# Fitting a minibinder to a DNA ligase BRCT domain

The starting design is a 69-residue minibinder that rests two helices and their connecting loop against its target, the BRCT domain of DNA ligase from Frankia casuarinae. The structures and binding effects described here may be plausible, but all are computed rather than measured.

Target sequence: EGPRPLDGVTVVITGTLTDWSRDSAKEAVEARGGKVTGSVSRKTTAVVVGADPGASKYDKARSLRIPMLDEAGFAVLLAQGVDAASKLAVP

Starting design: MNYSRGERNEILREAIREYLRLRSALRRAGFSRRQTRRTLRKLLFSYFFEKKGFSEEEARRFTREIMAL

Here is the predicted structure of the unmutated complex.
Amino acid sequence: EGPRPLDGVTVVITGTLTDWSRDSAKEAVEARGGKVTGSVSRKTTAVVVGADPGASKYDKARSLRIPMLDEAGFAVLLAQGVDAASKLAVP
Amino acid sequence: MNYSRGERNEILREAIREYLRLRSALRRAGFSRRQTRRTLRKLLFSYFFEKKGFSEEEARRFTREIMAL
């Protein structure tokens, strides 16, 4: 099997997604070599923000300037990797 | 934001190219037609409304027109 497209990528998911449950989103990231964690840190690659996101995760992402993706950006992350998704991130 | 007609046409052409490229990429990655369309609709609207500064009405119209391709 070749290199995984999300190897080295750490994602935090907050809020509710339309096309994924929390578990299925985690599975999708992990299937591509990435990790999903519960807390935003300086090692977090991106935060995926769904509906009604948790205030603390949202605020931490802004404070640490971690790129934030909506669900469409998450789909691009899964399909094309971090470089393509970063063009869609909110600063 | 006010664009000349030529600038608007360039913005629309760029959006169409990106839409077609991403549509193919999402489908190759295994996303369903429904998931692909929902994703592209959000990306196009955000591009026109948030990045390019068109009005909400214009952004929805351009998005609808491109999605019909």
């Amino acid at each position: 099997e070749g290199p995984r497209p999300l190897d080295g990528v750490t994602v935090v998911i907050t809020g509710t997604l339309t096309d994924w449950s929390r578990d299925s989103a985690k599975e999708a990231v992990e299937a591509r070599g990435g990790k999903v964690t519960g807390s935003v840190s300086r090692k977090t690659t991106a935060v995926v923000v769904g509906a009604d996101p948790g205030a603390s995760k949202y605020d931490k992402a802004r404070s640490l300037r971690i790129p934030m993706l909506d669900e469409a950006g998450f789909a691009v992350l899964l399909a094309q990797g971090v470089d393509a998704a970063s063009k869609l991130a909110v600063p | 934001m006010n664009y000349s007609r030529g600038e608007r046409n360039e913005i629309l052409r760029e959006a169409i190219r990106e839409y077609l490229r991403l549509r193919s990429a999402l489908r190759r990655a295994g996303f369903s037609r429904r998931q692909t369309r929902r994703t592209l609709r959000k990306l196009l609207f955000s591009y026109f409304f948030e990045k390019k500064g068109f009005s909400e009405e214009e952004a929805r119209r351009f998005t609808r027109e491109i999605m019909a391709l």

On the binder's first helix, Ala25, Leu26 and Ala29 meet target Gln80, Ala75 and Ala79, respectively. Phe31, in the binder's loop, nestles against target Trp20, Ala75 and Leu78. On the second helix, Gln35 and Arg38 reach the target loop carrying Thr18 and Asp19, while Thr39, Lys42 and Leu43 gather around target Ala72.

Each mutant is made from and compared with the incumbent, the best design so far.

## Around the target's Asp19 loop and Ala72

Binder Gln35 lies against target Asp19, and binder Lys42 against target Ala72. Is a mutant with glutamine 35 to methionine and lysine 42 to serine predicted to bind more strongly?

Prediction: No, it appears to bind far more weakly. No reliable binding arrangement emerges, so there are no new contacts to explain the drop.

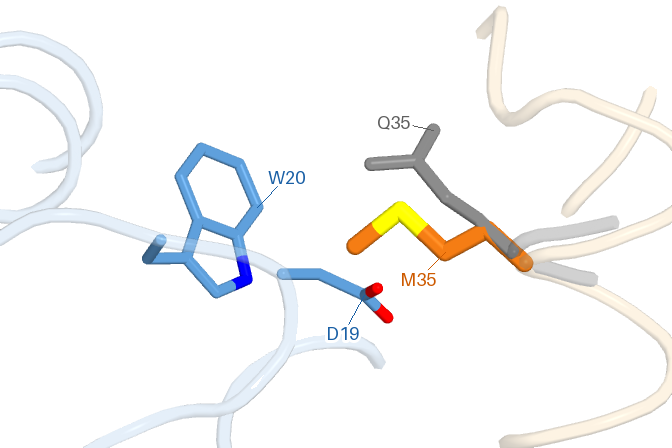
Glutamine 35 to methionine, with the old side chain in gray, the new one in orange, and target Asp19 and Trp20 in blue. Each close-up shows one of several predicted models, with close polar atoms joined by dashes; some don't hold up in repeat predictions, and the text doesn't count them.

Glutamine 35 to methionine, beside target Asp19, now comes with lysine 52 to proline, at a position with no lasting target contact. Is this pair an upgrade?

Prediction: No, a downgrade, with the binder's placement uncertain. Proline may disturb the second helix, though its effect cannot be separated from methionine's.

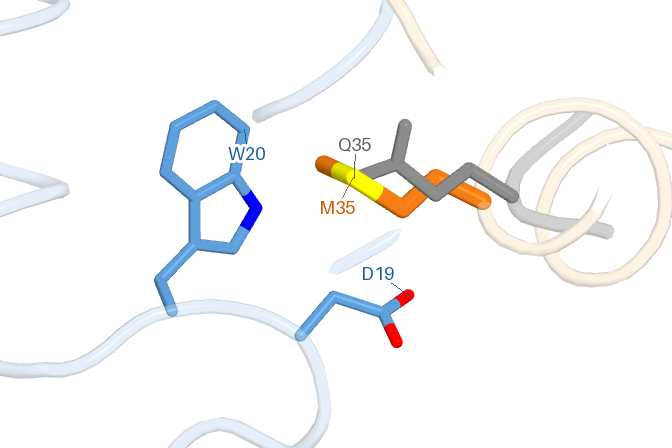
Glutamine 35 to methionine beside target Asp19 and Trp20.

Binder Arg38 touches target Thr18 and forms a salt bridge with Asp19, while binder Thr39 sits on target Ala72 and Ala75. What is the expected outcome of arginine 38 to histidine with threonine 39 to alanine?

Prediction: Probably greatly diminished binding. The complex is poorly defined. Histidine, shorter and mostly neutral, likely cannot keep the salt bridge, and alanine offers less surface for packing.

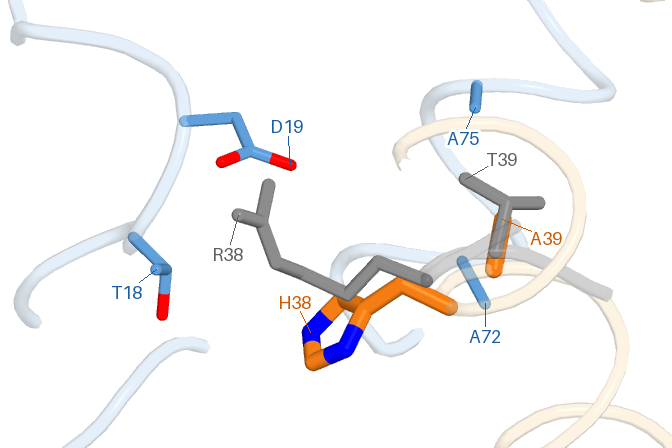
Arginine 38 to histidine and threonine 39 to alanine, with target Thr18, Asp19, Ala72 and Ala75.

Binder Ala29 and Gln35 touch target Ala79 and Asp19, respectively. Is alanine 29 to phenylalanine with glutamine 35 to tyrosine predicted to strengthen binding?

Prediction: No, binding appears much weaker, and the binder finds no clear seat. Two added aromatic rings may crowd the interface, although either could be responsible.

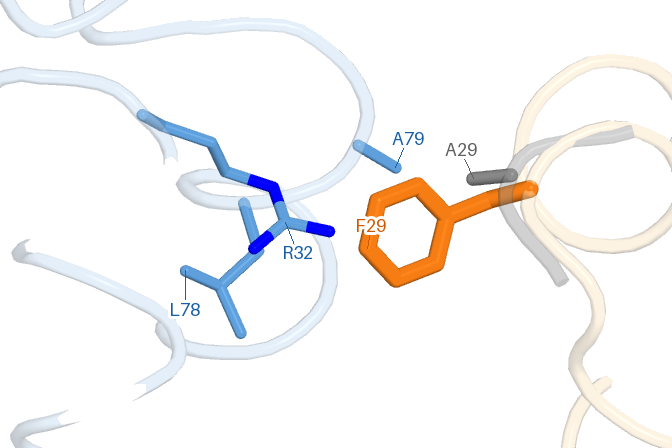
Alanine 29 to phenylalanine near target Arg32, Leu78 and Ala79.

## The edges of the binding face

Binder Leu22 only grazes target Gln80, and binder Lys51 has no regular partner on the target. Is leucine 22 to glutamine with lysine 51 to glutamate an upgrade?

Prediction: No, a downgrade, without a dependable model of the complex. The sparse original contacts do not explain why.

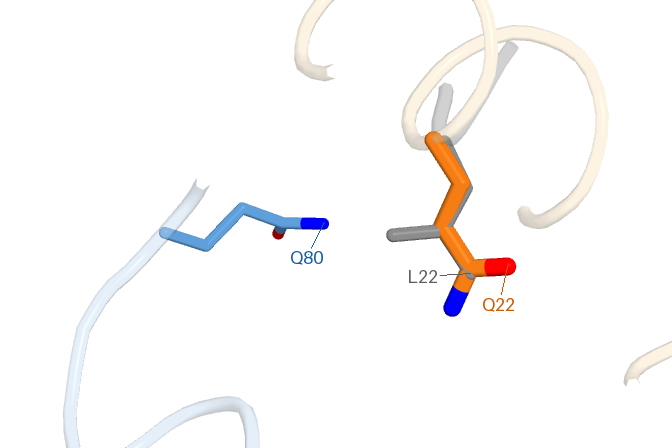
Leucine 22 to glutamine next to target Gln80.

Neither Glu50 nor Lys51 of the binder consistently touches the target. What should we expect from glutamate 50 to alanine with lysine 51 to histidine?

Prediction: Probably diminished binding. How this mutant docks is unclear. An indirect effect on the binder's own helix is possible, but that is a guess.

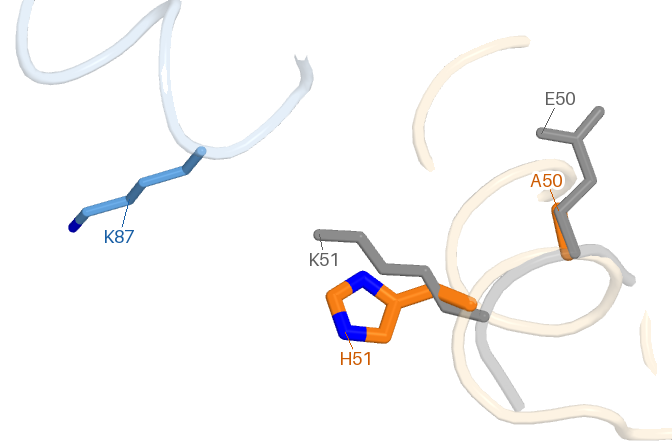
Glutamate 50 to alanine and lysine 51 to histidine, with target Lys87.

## Across both helices, from target Gln80 to Asp19

Binder Ala25 rests on target Gln80, and binder Lys42 on target Ala72. Is a mutant with alanine 25 to serine and lysine 42 to arginine predicted to bind more strongly?

Prediction: No, it appears comparable, and the incumbent stays. Both contacts survive, Ser25 adds a hydrogen bond to target Gln80, and Arg42 adds a salt bridge to target Asp70. These polar bonds may only repay the cost of displacing water.

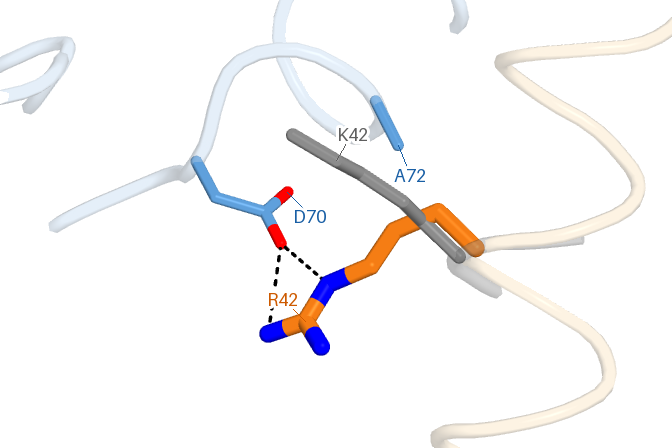
Lysine 42 to arginine beside target Asp70 and Ala72.

Binder Arg38 engages target Thr18 and Asp19, while binder Leu43 lies against target Ala72 and Leu88. Is arginine 38 to proline with leucine 43 to glutamate an upgrade?

Prediction: No, a large downgrade, with no trustworthy docking. Proline cannot form the salt bridge and tends to break helices, while glutamate brings charge to a nonpolar patch. Either could be enough.

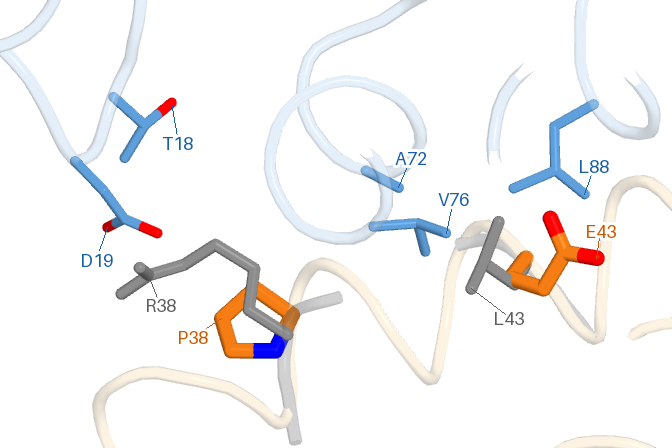
Arginine 38 to proline and leucine 43 to glutamate, overlaid on the earlier design's pose, with target Thr18, Asp19, Ala72, Val76 and Leu88.

Arginine 21 to glutamate changes a binder residue with no persistent target contact, and leucine 43 to valine shortens the one touching target Ala72 and Leu88. What is their expected outcome together?

Prediction: Probably improved binding, and both substitutions enter the incumbent. Val43 keeps target Leu88 but leaves Ala72, Glu21 brushes target Gln80, and binder Leu26 gains contact with target Ala79. A smaller nonpolar side chain may let the helices settle differently, or glutamate may temper the binder's heavy positive charge.

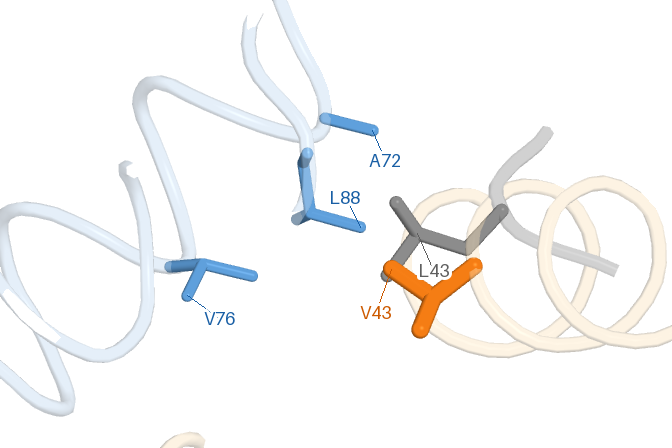
Leucine 43 to valine among target Ala72, Val76 and Leu88.

In this incumbent, Glu21 skims target Gln80 and Arg38 still pairs with target Asp19. Is glutamate 21 to tyrosine with arginine 38 to phenylalanine predicted to tighten binding?

Prediction: No, binding appears far weaker, and no convincing complex forms. Phenylalanine has no charge to offer the aspartate, a likely cause, though the tyrosine may contribute.

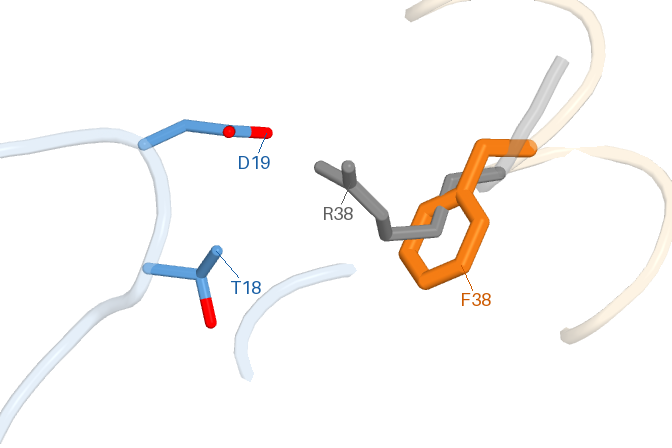
Arginine 38 to phenylalanine facing target Thr18 and Asp19.

Binder Ala25 contacts target Gln80, and binder Arg38 bridges to target Asp19. Is alanine 25 to lysine with arginine 38 to tyrosine an upgrade?

Prediction: No, a steep downgrade that leaves the binder's position unresolved. Every replacement of Arg38 so far fares badly, which points to the salt bridge, although each comes with a second substitution.

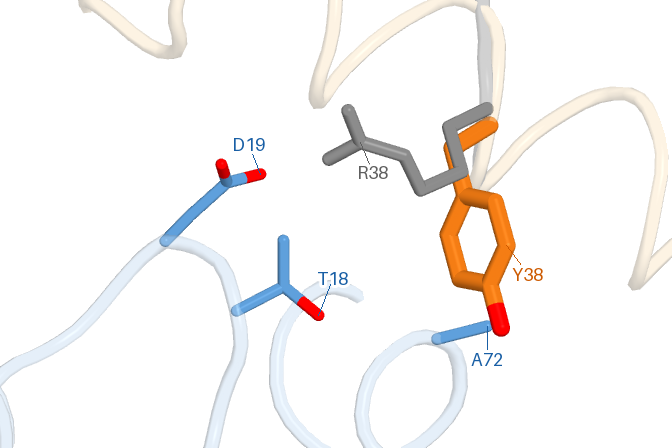
Arginine 38 to tyrosine with target Thr18, Asp19 and Ala72.

## Along the binder's second helix

The incumbent's Gln35 touches target Asp19, while its Lys42 touches target Ala72 and now forms a salt bridge with Asp70. What is the expected outcome of glutamine 35 to methionine with lysine 42 to serine in this setting?

Prediction: Probably improved binding, and both are carried forward. Met35 reaches target Trp20 as well as Asp19, while Ser42 only grazes target Asp70 and Ala72. Flexible methionine suits an aromatic neighbor, which may outweigh the lost salt bridge. The same pair does much worse in the starting design, so its value seems to depend on the changes at binder positions 21, 43 or both.

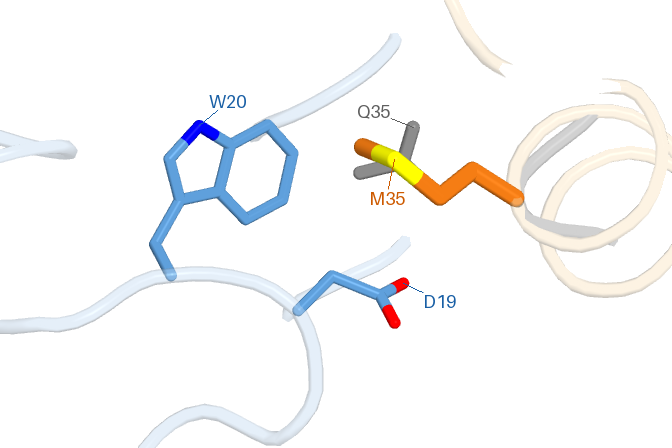
Glutamine 35 to methionine alongside target Asp19 and Trp20.

Binder Leu22 now lies against target Val76 and Gln80, and binder Met35 against target Asp19 and Trp20. Is a mutant with leucine 22 to valine and methionine 35 to tyrosine predicted to bind more strongly?

Prediction: No, it appears to bind much more weakly. Val22 keeps only target Val76. Tyr35 touches target Asp19 and Ala75 and hydrogen bonds to Trp20. Binder Glu18 gains a hydrogen bond to target Ser86 and contact with Leu88, and binder Val43 reaches target Ala72, but binder Thr39 loses target Ala75. Perhaps the rigid ring displaces central packing that the added contacts cannot replace, though the shorter valine may also cost something.

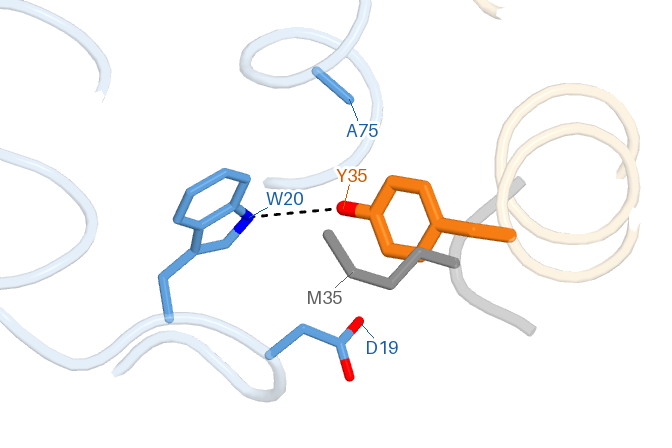
Methionine 35 to tyrosine with target Asp19, Trp20 and Ala75.

Binder Ala25 sits on target Gln80, and binder Thr39 on target Ala72 and Ala75. Is alanine 25 to tryptophan with threonine 39 to isoleucine an upgrade?

Prediction: No, a major downgrade, with no settled binding geometry. Both side chains grow where the helices approach the target closely, so crowding is a reasonable explanation.

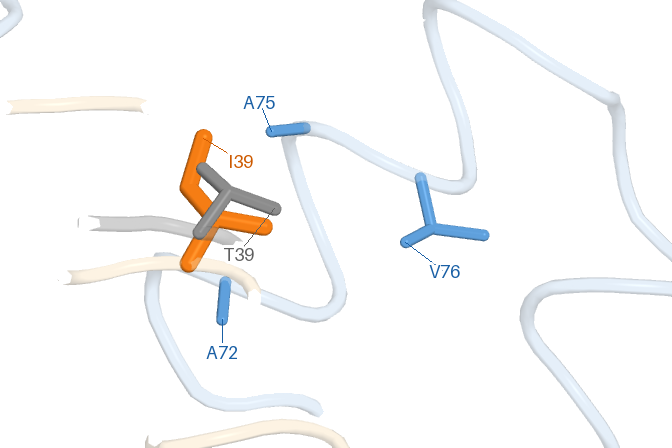
Threonine 39 to isoleucine opposite target Ala72, Ala75 and Val76.

Binder Thr36 and Tyr47 lie on the second helix without sustained target contact. What should we expect from threonine 36 to glutamine with tyrosine 47 to histidine?

Prediction: Probably improved binding, and this mutant becomes the incumbent. Neither new residue steadily touches the target, so contacts do not explain the gain. Glutamine generally favors helices more than threonine does, which might help.

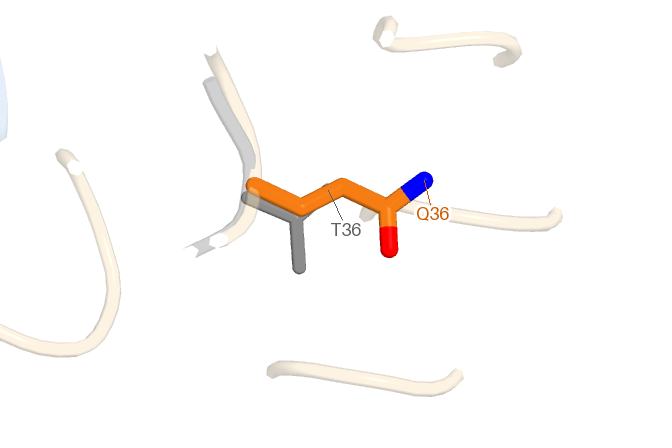
Threonine 36 to glutamine, with no target residue close enough to draw.

Binder Thr39 rests on target Ala72 and Ala75, while binder Ser42 lightly touches target Asp70 and Ala72. Is threonine 39 to serine with serine 42 to aspartate predicted to strengthen binding?

Prediction: No, binding appears far weaker. Ser39 hardly reaches the two alanines, and Asp42 only brushes target Ala72. Losing threonine's methyl group probably loosens the packing, and the aspartate may be repelled by target Asp70.

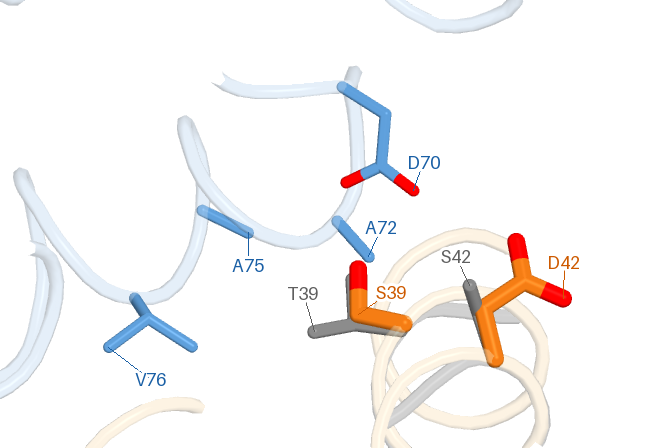
Threonine 39 to serine and serine 42 to aspartate, with target Asp70, Ala72, Ala75 and Val76.

## The whole interface

The best design overall carries arginine 21 to glutamate, glutamine 35 to methionine, threonine 36 to glutamine, lysine 42 to serine, leucine 43 to valine and tyrosine 47 to histidine. It is predicted to bind far better than the start, with a well-defined interface.

Final design: MNYSRGERNEILREAIREYLELRSALRRAGFSRRMQRRTLRSVLFSHFFEKKGFSEEEARRFTREIMAL

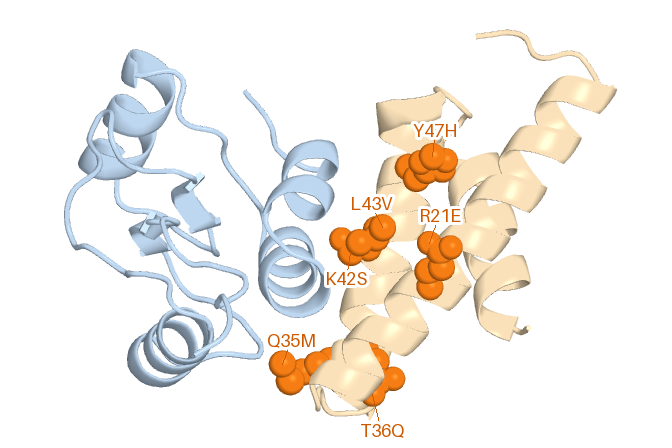
The final complex, with the target in pale blue, the binder in pale orange and the side chains that differ from the start as orange spheres.

The predictions favor a close, largely nonpolar fit alongside a salt bridge from binder Arg38 to target Asp19. Nearby, they favor hydrophobic side chains against target Trp20, supplied by binder Phe31, which is never varied, and the flexible Met35. Binder Thr39 seems well sized for target Ala72 and Ala75, and a compact nonpolar residue at binder position 43 suits target Leu88. On the first helix, Leu22, the small Ala25 and Leu26 cover target Val76, Ala79 and Gln80.

They disfavor replacing binder Arg38, putting aromatic bulk at positions 25, 29 or 35, resizing Thr39, adding negative charge at 42 or 43, and placing proline in the second helix. Because the substitutions come in pairs, each of these preferences is an inference, and it may shift as the rest of the binder changes.